Nanobody variants against the bacterial addiction module toxin RelE

Target, RelE: MRAVFIESSEFTEWVRDYLPDESYAALQRELMADPEKGTPMPGCGGLRKVRTPDPRRGKGKRGGARVIYLHVPDVNQFFLLDVFGKDEKDDLSPQEKRILATLADQLKRRARSTAPRRKGGRSKP

Starting nanobody: QLQLVESGGGLVQAGGSMRLSCAASRNIKDDRVGWHRQAPGKQRELVAKIIGDKTSYADSVKGRFTISRDNTKNTVYLQMNSLKVEDTAVYYCAAKPSGMAVSYWGQGTQVTVSS

A model of the two together, with the target as the first chain:
Amino acid sequence: MRAVFIESSEFTEWVRDYLPDESYAALQRELMADPEKGTPMPGCGGLRKVRTPDPRRGKGKRGGARVIYLHVPDVNQFFLLDVFGKDEKDDLSPQEKRILATLADQLKRRARSTAPRRKGGRSKP
Amino acid sequence: QLQLVESGGGLVQAGGSMRLSCAASRNIKDDRVGWHRQAPGKQRELVAKIIGDKTSYADSVKGRFTISRDNTKNTVYLQMNSLKVEDTAVYYCAAKPSGMAVSYWGQGTQVTVSS
């Protein structure tokens, strides 16, 4: 089953500060194998948070970064929405959770309306 | 919620300097902060960003613009030197807390560079 990974502008803006290319590629492989690997974010409309693998870190137990993503199963699309440090605080207010839930709903609708024939493949920016 | 207010914009002659300020309603030392700009008819573009002590810049402004911050004042600055007419735009401050998939934005401040 082919997966499509779509970066938000916010993810694209910051990803190189947090993820080496090898770690980013490893994350994509992990999500393709297990789309539900990330922990659900309560109240955020199906967004998940996942620790990134670090290929240089075979001995260490500290993860590199965290990634926020949405998987839309019926079109097999992954929206990569945020990337931030392992030790960075990520407590969200109830209002912030509602904003994320609205974003998730908008992304689900857009993914379903723009995938008319379920063509697989990686989107290019 | 986080509120951001930009200030310091205005009219400046080409070759001049200007400093923009972005005042935050709370401590943003751990937030990712960026300056963006949007010229008429163009898409908004990242100009400079800062997290911790690490900074980076768009190629069009490297060597002319400097992003910095004062965490005691919850303020991020953009020092703009050697200004060009092409730098004319509305400049926006954006701050992105960890785990928030979208950024908080200020209202923008107009910078107009005259020849």

The site on RelE includes a helix bearing Glu10, Glu13, Trp14, Asp17 and Tyr18, a strand from Leu81 to Phe84, a loop around Glu88, and a helix bearing Glu96, Ile99 and Leu100. Acidic side chains thus lie among hydrophobic ones. All structures and binding outcomes here are computed, not measured.

Numbering is sequential along each chain. Swapped residues belong to the nanobody, and the partners they touch belong to RelE. Each mutant is made from, and compared with, the parent, meaning the best design so far.

1. What happens with Asp31Leu, Ile50Val and Tyr104Trp? Asp31 in CDR1 has no lasting contact, Ile50 in CDR2 grazes Trp14, and Tyr104 in CDR3 lies against Glu96 and hydrogen-bonds to it. Result: The mutant outperforms the start in silico and becomes the parent. Trp104 still rests on Glu96, without the hydrogen bond, while the nanobody's Arg32 gains contact with Phe84. The contacts do not single out a responsible swap.

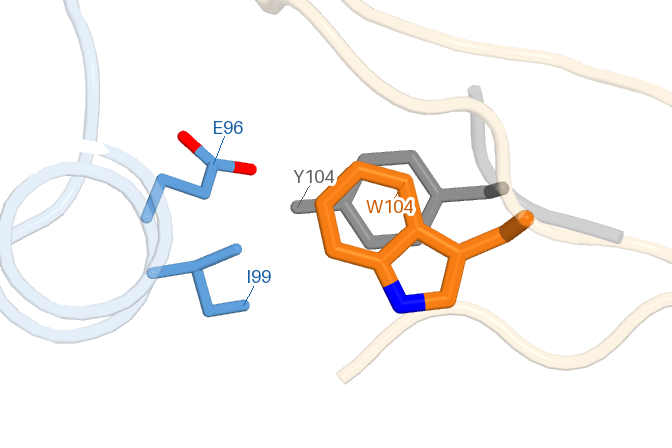
Tyr104Trp near RelE Glu96 and Ile99, with the old side chain gray, the new one orange and target residues blue. Dashes in these pictures mark polar contacts in a single prediction; the text counts only contacts that most of the models share.

2. How do Lys49Asn and Val102Lys fare? Lys49 in CDR2 forms a salt bridge with Asp17, leans on Trp14 and hydrogen-bonds to the Glu13 backbone. Val102 in CDR3 brushes Glu10 and Ile99. Result: The pair greatly underperforms in silico, yielding no reliable binding pose. Short, neutral asparagine probably cannot replace lysine at this acidic helix, though Lys102 may also contribute.

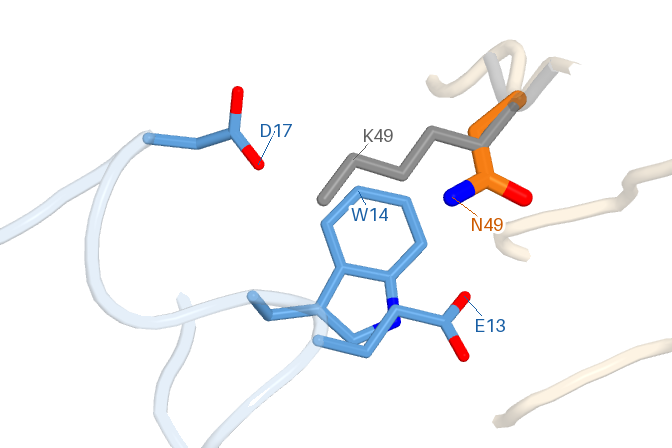
Lys49Asn overlaid on the parent's pose, with RelE Glu13, Trp14 and Asp17.

3. What about Ile51Thr and Ser98Asp? Ile51 in CDR2 touches Trp14 and Glu88, while Ser98 in CDR3 touches Phe84 and hydrogen-bonds to Glu88. Result: This mutant underperforms in silico. Thr51 keeps Trp14 and adds a hydrogen bond to Tyr18, but both new residues lose Glu88. Repulsion between Asp98 and that glutamate is a plausible cause.

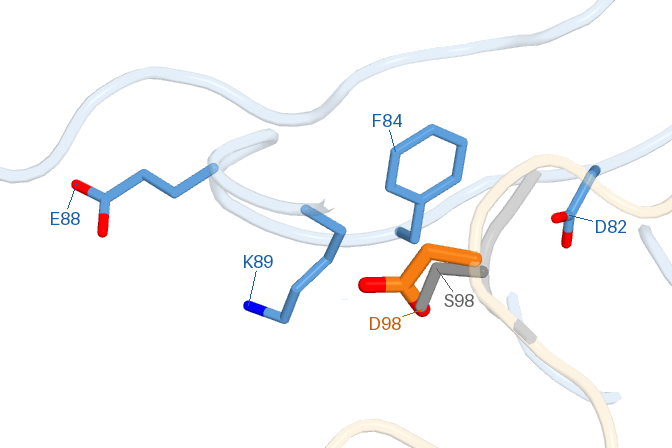
Ser98Asp with RelE Asp82, Phe84, Glu88 and Lys89.

4. What follows from Arg32Tyr and Ser103Lys? Arg32 in CDR1 forms salt bridges with Asp82 and Glu88, hydrogen-bonds to Tyr18 and the Val83 backbone, and touches Trp14 and Phe84. Ser103 in CDR3 hydrogen-bonds to Glu10. Result: In silico, the mutant underperforms by a wide margin. Tyr32 retains only Trp14. Lys103 gains salt bridges to Glu10 and Glu13, which apparently cannot offset the lost network.

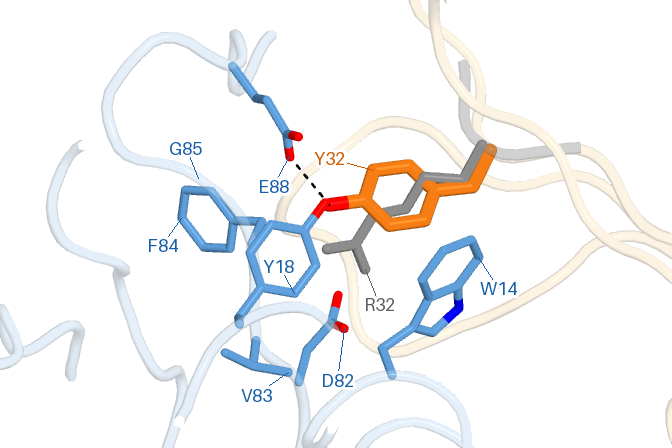
Arg32Tyr among RelE Trp14, Tyr18, Asp82, Val83 and Glu88.

5. What do Ser56Leu, Gly99Lys and Val102Leu do? Ser56 in CDR2 skims Asp17, Val102 skims Glu10 and Ile99, and the backbone of Gly99 in CDR3 hydrogen-bonds to Asp82. Result: Together they underperform heavily in silico. Lys99 meets Phe84, Lys89 and Asp90 but lacks the Asp82 bond, and both leucines make only faint contact. A side chain at 99 may keep the backbone from approaching the strand.

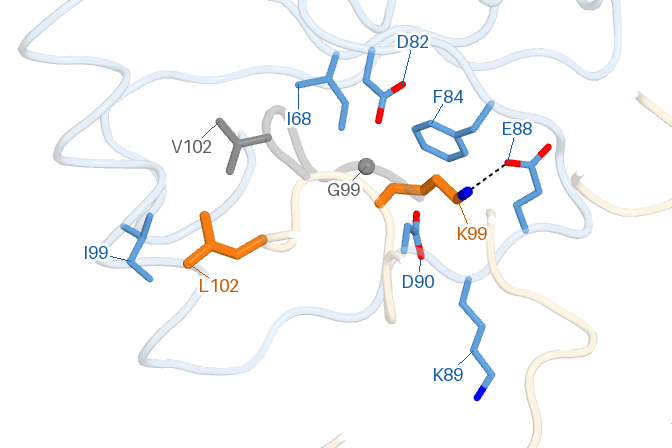
Gly99Lys and Val102Leu with RelE Asp82, Phe84, Lys89, Asp90 and Ile99.

6. How do Asp30Asn and Met100Asn compare? Asp30 in CDR1 touches Lys89, and Met100 in CDR3 nestles among Leu92, Glu96, Ile99 and Leu100. Result: The mutant strongly underperforms in silico. Asn100 hydrogen-bonds to Glu96 but loses Ile99 and Leu100, while Asn30 only grazes the loop. A small amide likely suits this largely hydrophobic patch less than flexible, nonpolar methionine does.

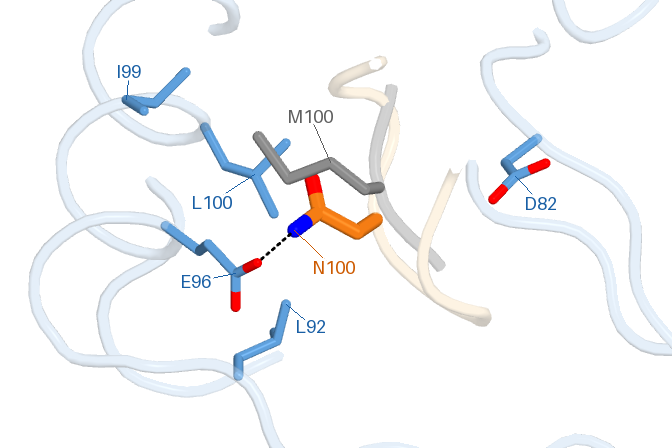
Met100Asn with RelE Leu92, Glu96, Ile99 and Leu100.

7. What is the effect of Val50Ile and Lys96Leu? Val50 grazes Trp14, while Lys96 in CDR3 rests on Glu10 and forms a salt bridge with Asp82. Result: This pair outperforms the parent in silico, and both swaps carry forward. Leu96 keeps Glu10 and gives up the salt bridge, while the nanobody's Met100 backbone gains a hydrogen bond to Asp82. CDR3 may now sit better against the strand.

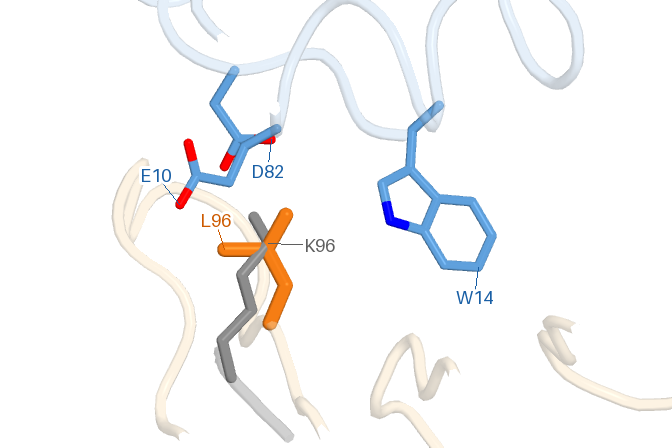
Lys96Leu with RelE Glu10, Trp14 and Asp82.

8. What comes of Lys49Trp and Pro97Lys? Lys49 engages Glu13, Trp14 and Asp17, whereas Pro97 in CDR3 just reaches Asp82. Result: The mutant underperforms severely in silico, and its pose is uncertain. Tryptophan cannot form the Asp17 salt bridge, and removing proline may loosen CDR3. Either could explain the drop.

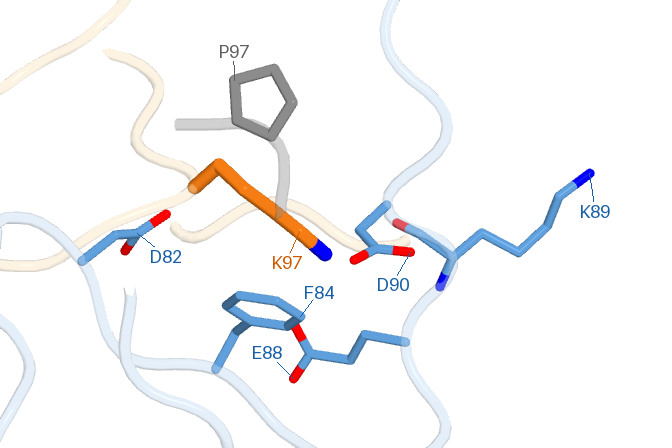
Pro97Lys overlaid on the parent's pose, with RelE Asp82, Phe84 and Glu88.

9. How does the design respond to Leu96Val, Ser98Asp and Gly99Glu? Leu96 touches Glu10, Ser98 contacts Phe84, Glu88 and Asp90, and the Gly99 backbone bonds to Asp82. Result: It greatly underperforms in silico, with no dependable pose. The two added carboxylates are probably repelled by this acidic surface, and Glu99 may also crowd the strand.

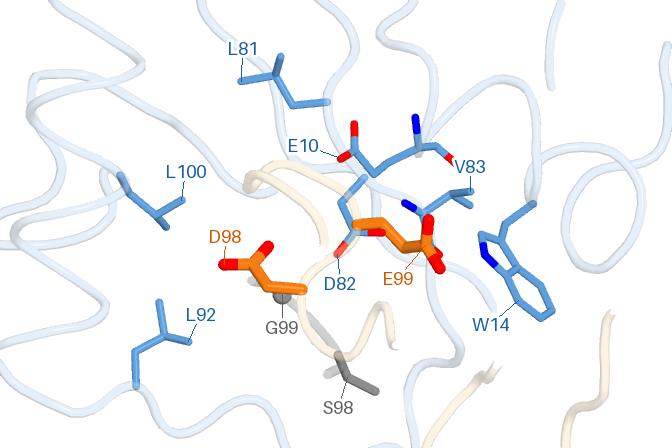
Gly99Glu and Ser98Asp overlaid on the parent's pose, with RelE Leu81, Asp82 and Val83.

10. What if Arg32Met accompanies Ser103Arg? In this parent, Arg32 touches Trp14 and Tyr18, pairs with Asp82 and bonds to the Val83 backbone. The Ser103 backbone bonds to Glu10. Result: The mutant underperforms sharply in silico and cannot be placed with confidence. Methionine offers length without charge, so losing the Asp82 pairing is a likely factor.

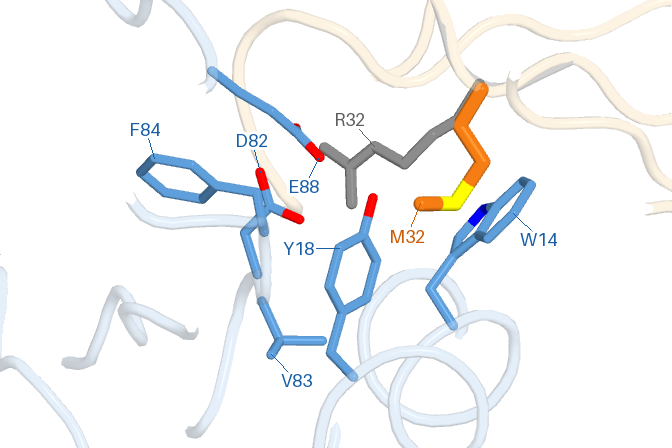
Arg32Met overlaid on the parent's pose, with RelE Trp14, Tyr18, Asp82 and Val83.

11. Where do Arg32Ser and Gly99Ala lead? Both original residues engage Asp82, Arg32 through its side chain and Gly99 through its backbone. Result: In silico this mutant underperforms greatly, and no clear pose emerges. Serine is too short to reproduce arginine's contacts, so the test cannot show whether alanine alone would fit at 99.

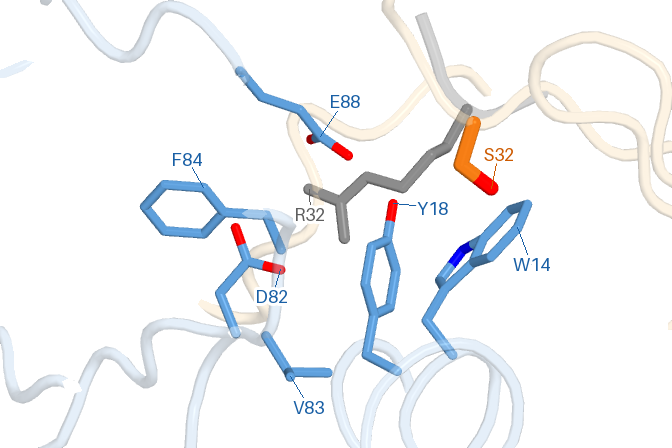
Arg32Ser overlaid on the parent's pose, with RelE Trp14, Tyr18, Asp82 and Val83.

12. What do Val33Asn and Leu96Lys change? Val33 in CDR1 brushes Trp14, and Leu96 rests on Glu10. Result: The combination underperforms in silico. Asn33 has no stable contact. Lys96 recovers its salt bridge to Asp82, but the nanobody's Ala101 loses its backbone bond to that residue. Together with mutant 7, this suggests that lysine here competes with the CDR3 backbone for Asp82, although neither mutant isolates the swap.

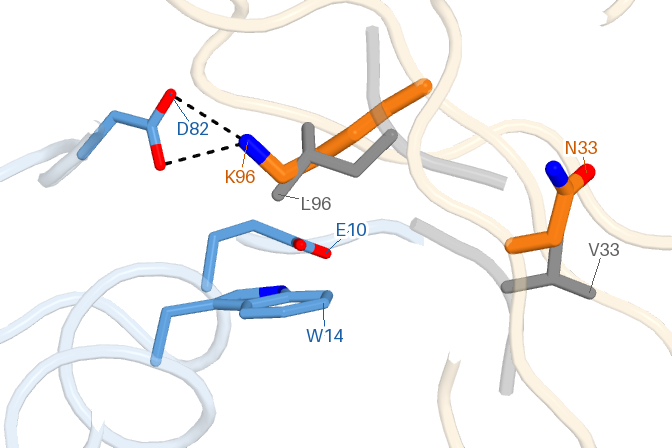
Leu96Lys and Val33Asn with RelE Glu10, Trp14 and Asp82.

13. How do Ser98Ala, Val102Ile and Ser103Ile perform? Ser98 hydrogen-bonds to Glu88, Val102 lightly touches Glu10, Leu100 and Leu103, and the Ser103 backbone bonds to Glu10. Result: They underperform by a large margin in silico. Both hydrogen bonds disappear. Ile102 settles against Ile99 and Leu100 while the nanobody's Met100 loses them, so the added bulk may displace existing packing.

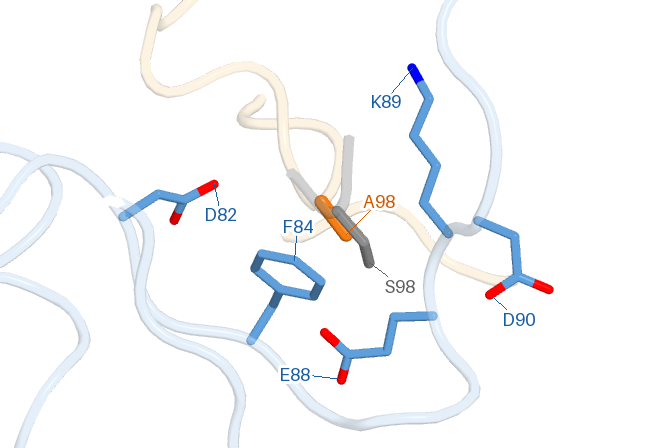
Ser98Ala with RelE Phe84, Glu88, Lys89 and Asp90.

14. What about Arg32Met with Met100Lys? Arg32 spans Trp14, Tyr18, Asp82 and Val83. Met100 lies against Glu96, Ile99 and Leu100, with its backbone bonded to Asp82. Result: This mutant heavily underperforms in silico, giving no trustworthy pose. Removing a charge beside Asp82 and adding one at a hydrophobic patch could both be costly.

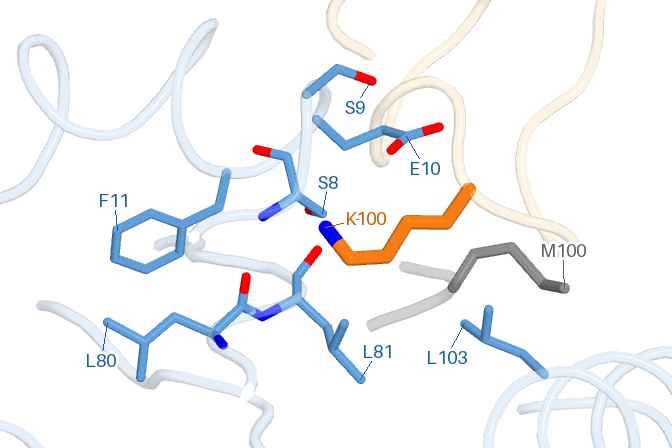
Met100Lys overlaid on the parent's pose, with RelE Glu10, Phe11, Leu81 and Leu103.

15. What happens with Arg32Val, Ile50Met and Gly99Leu? Arg32 and Gly99 both hold Asp82, and Ile50 grazes Trp14. Result: The trio underperforms strongly in silico, leaving the pose unresolved. Valine cannot form a salt bridge and leucine may obstruct the backbone's approach, so two links to Asp82 are probably at risk.

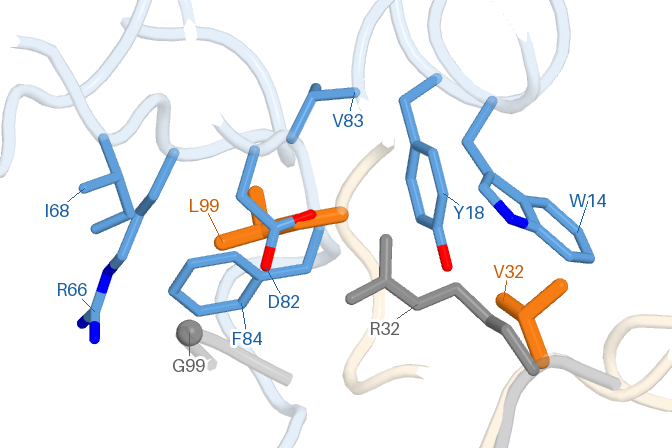
Gly99Leu and Arg32Val overlaid on the parent's pose, with RelE Trp14, Ile68, Asp82 and Phe84.

16. How do Arg32Lys and Trp104Ser fare? Arg32 contacts Trp14, Tyr18, Asp82 and Val83, while Trp104 now leans on Ile99. Result: The mutant outperforms the parent in silico, and both swaps are kept. Lys32 preserves all four contacts, including the salt bridge, and Ser104 has no lasting partner. The nanobody's Asp30 gains contact with Glu88 and a hydrogen bond to the Lys89 backbone. A long, positive side chain seems to be what position 32 needs, but neither swap can be credited alone.

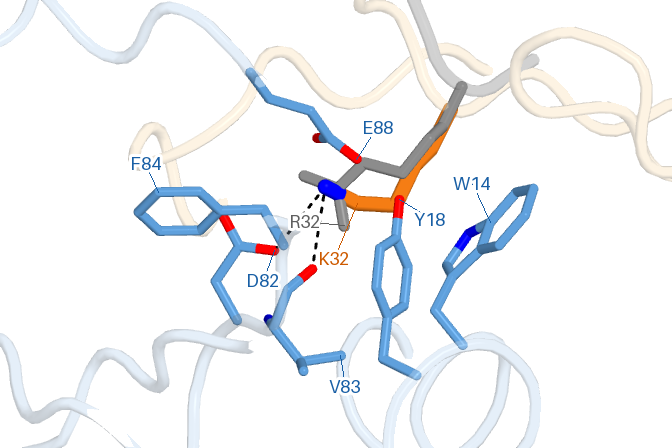
Arg32Lys with RelE Trp14, Tyr18, Asp82 and Val83.

Mutant 16 is the best design overall and far outperforms the start in silico, with a confidently predicted interface. It differs from the start by Asp31Leu, Arg32Lys, Lys96Leu and Tyr104Ser.

Final nanobody: QLQLVESGGGLVQAGGSMRLSCAASRNIKDLKVGWHRQAPGKQRELVAKIIGDKTSYADSVKGRFTISRDNTKNTVYLQMNSLKVEDTAVYYCAALPSGMAVSSWGQGTQVTVSS

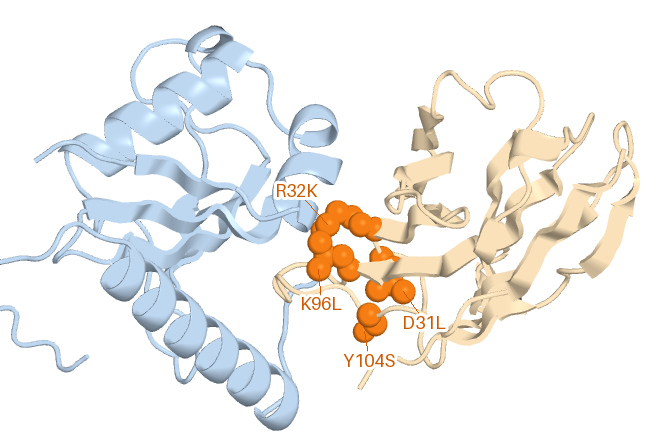
The final complex, with RelE pale blue, the nanobody pale orange and side chains that differ from the start as orange spheres.

What does RelE want from a binder? The predictions favor an interface built around its Asp82, met by lysine or arginine at nanobody position 32 and by the backbone of nanobody residues 99 to 101. Within CDR3, they favor glycine at 99, leucine at 96, serine at 98 to bond with RelE Glu88, and methionine at 100 to cover RelE Leu92, Ile99 and Leu100. In CDR2, they favor Lys49 and Ile51 against RelE Trp14, with the lysine also pairing with RelE Asp17. Nanobody position 104 appears not to need an aromatic ring.

The predictions disfavor neutral residues at nanobody positions 32 and 49, acids at 98 and 99, added bulk at 99, and polar or charged side chains at 100. Because every mutant combines swaps, each of these preferences remains an inference.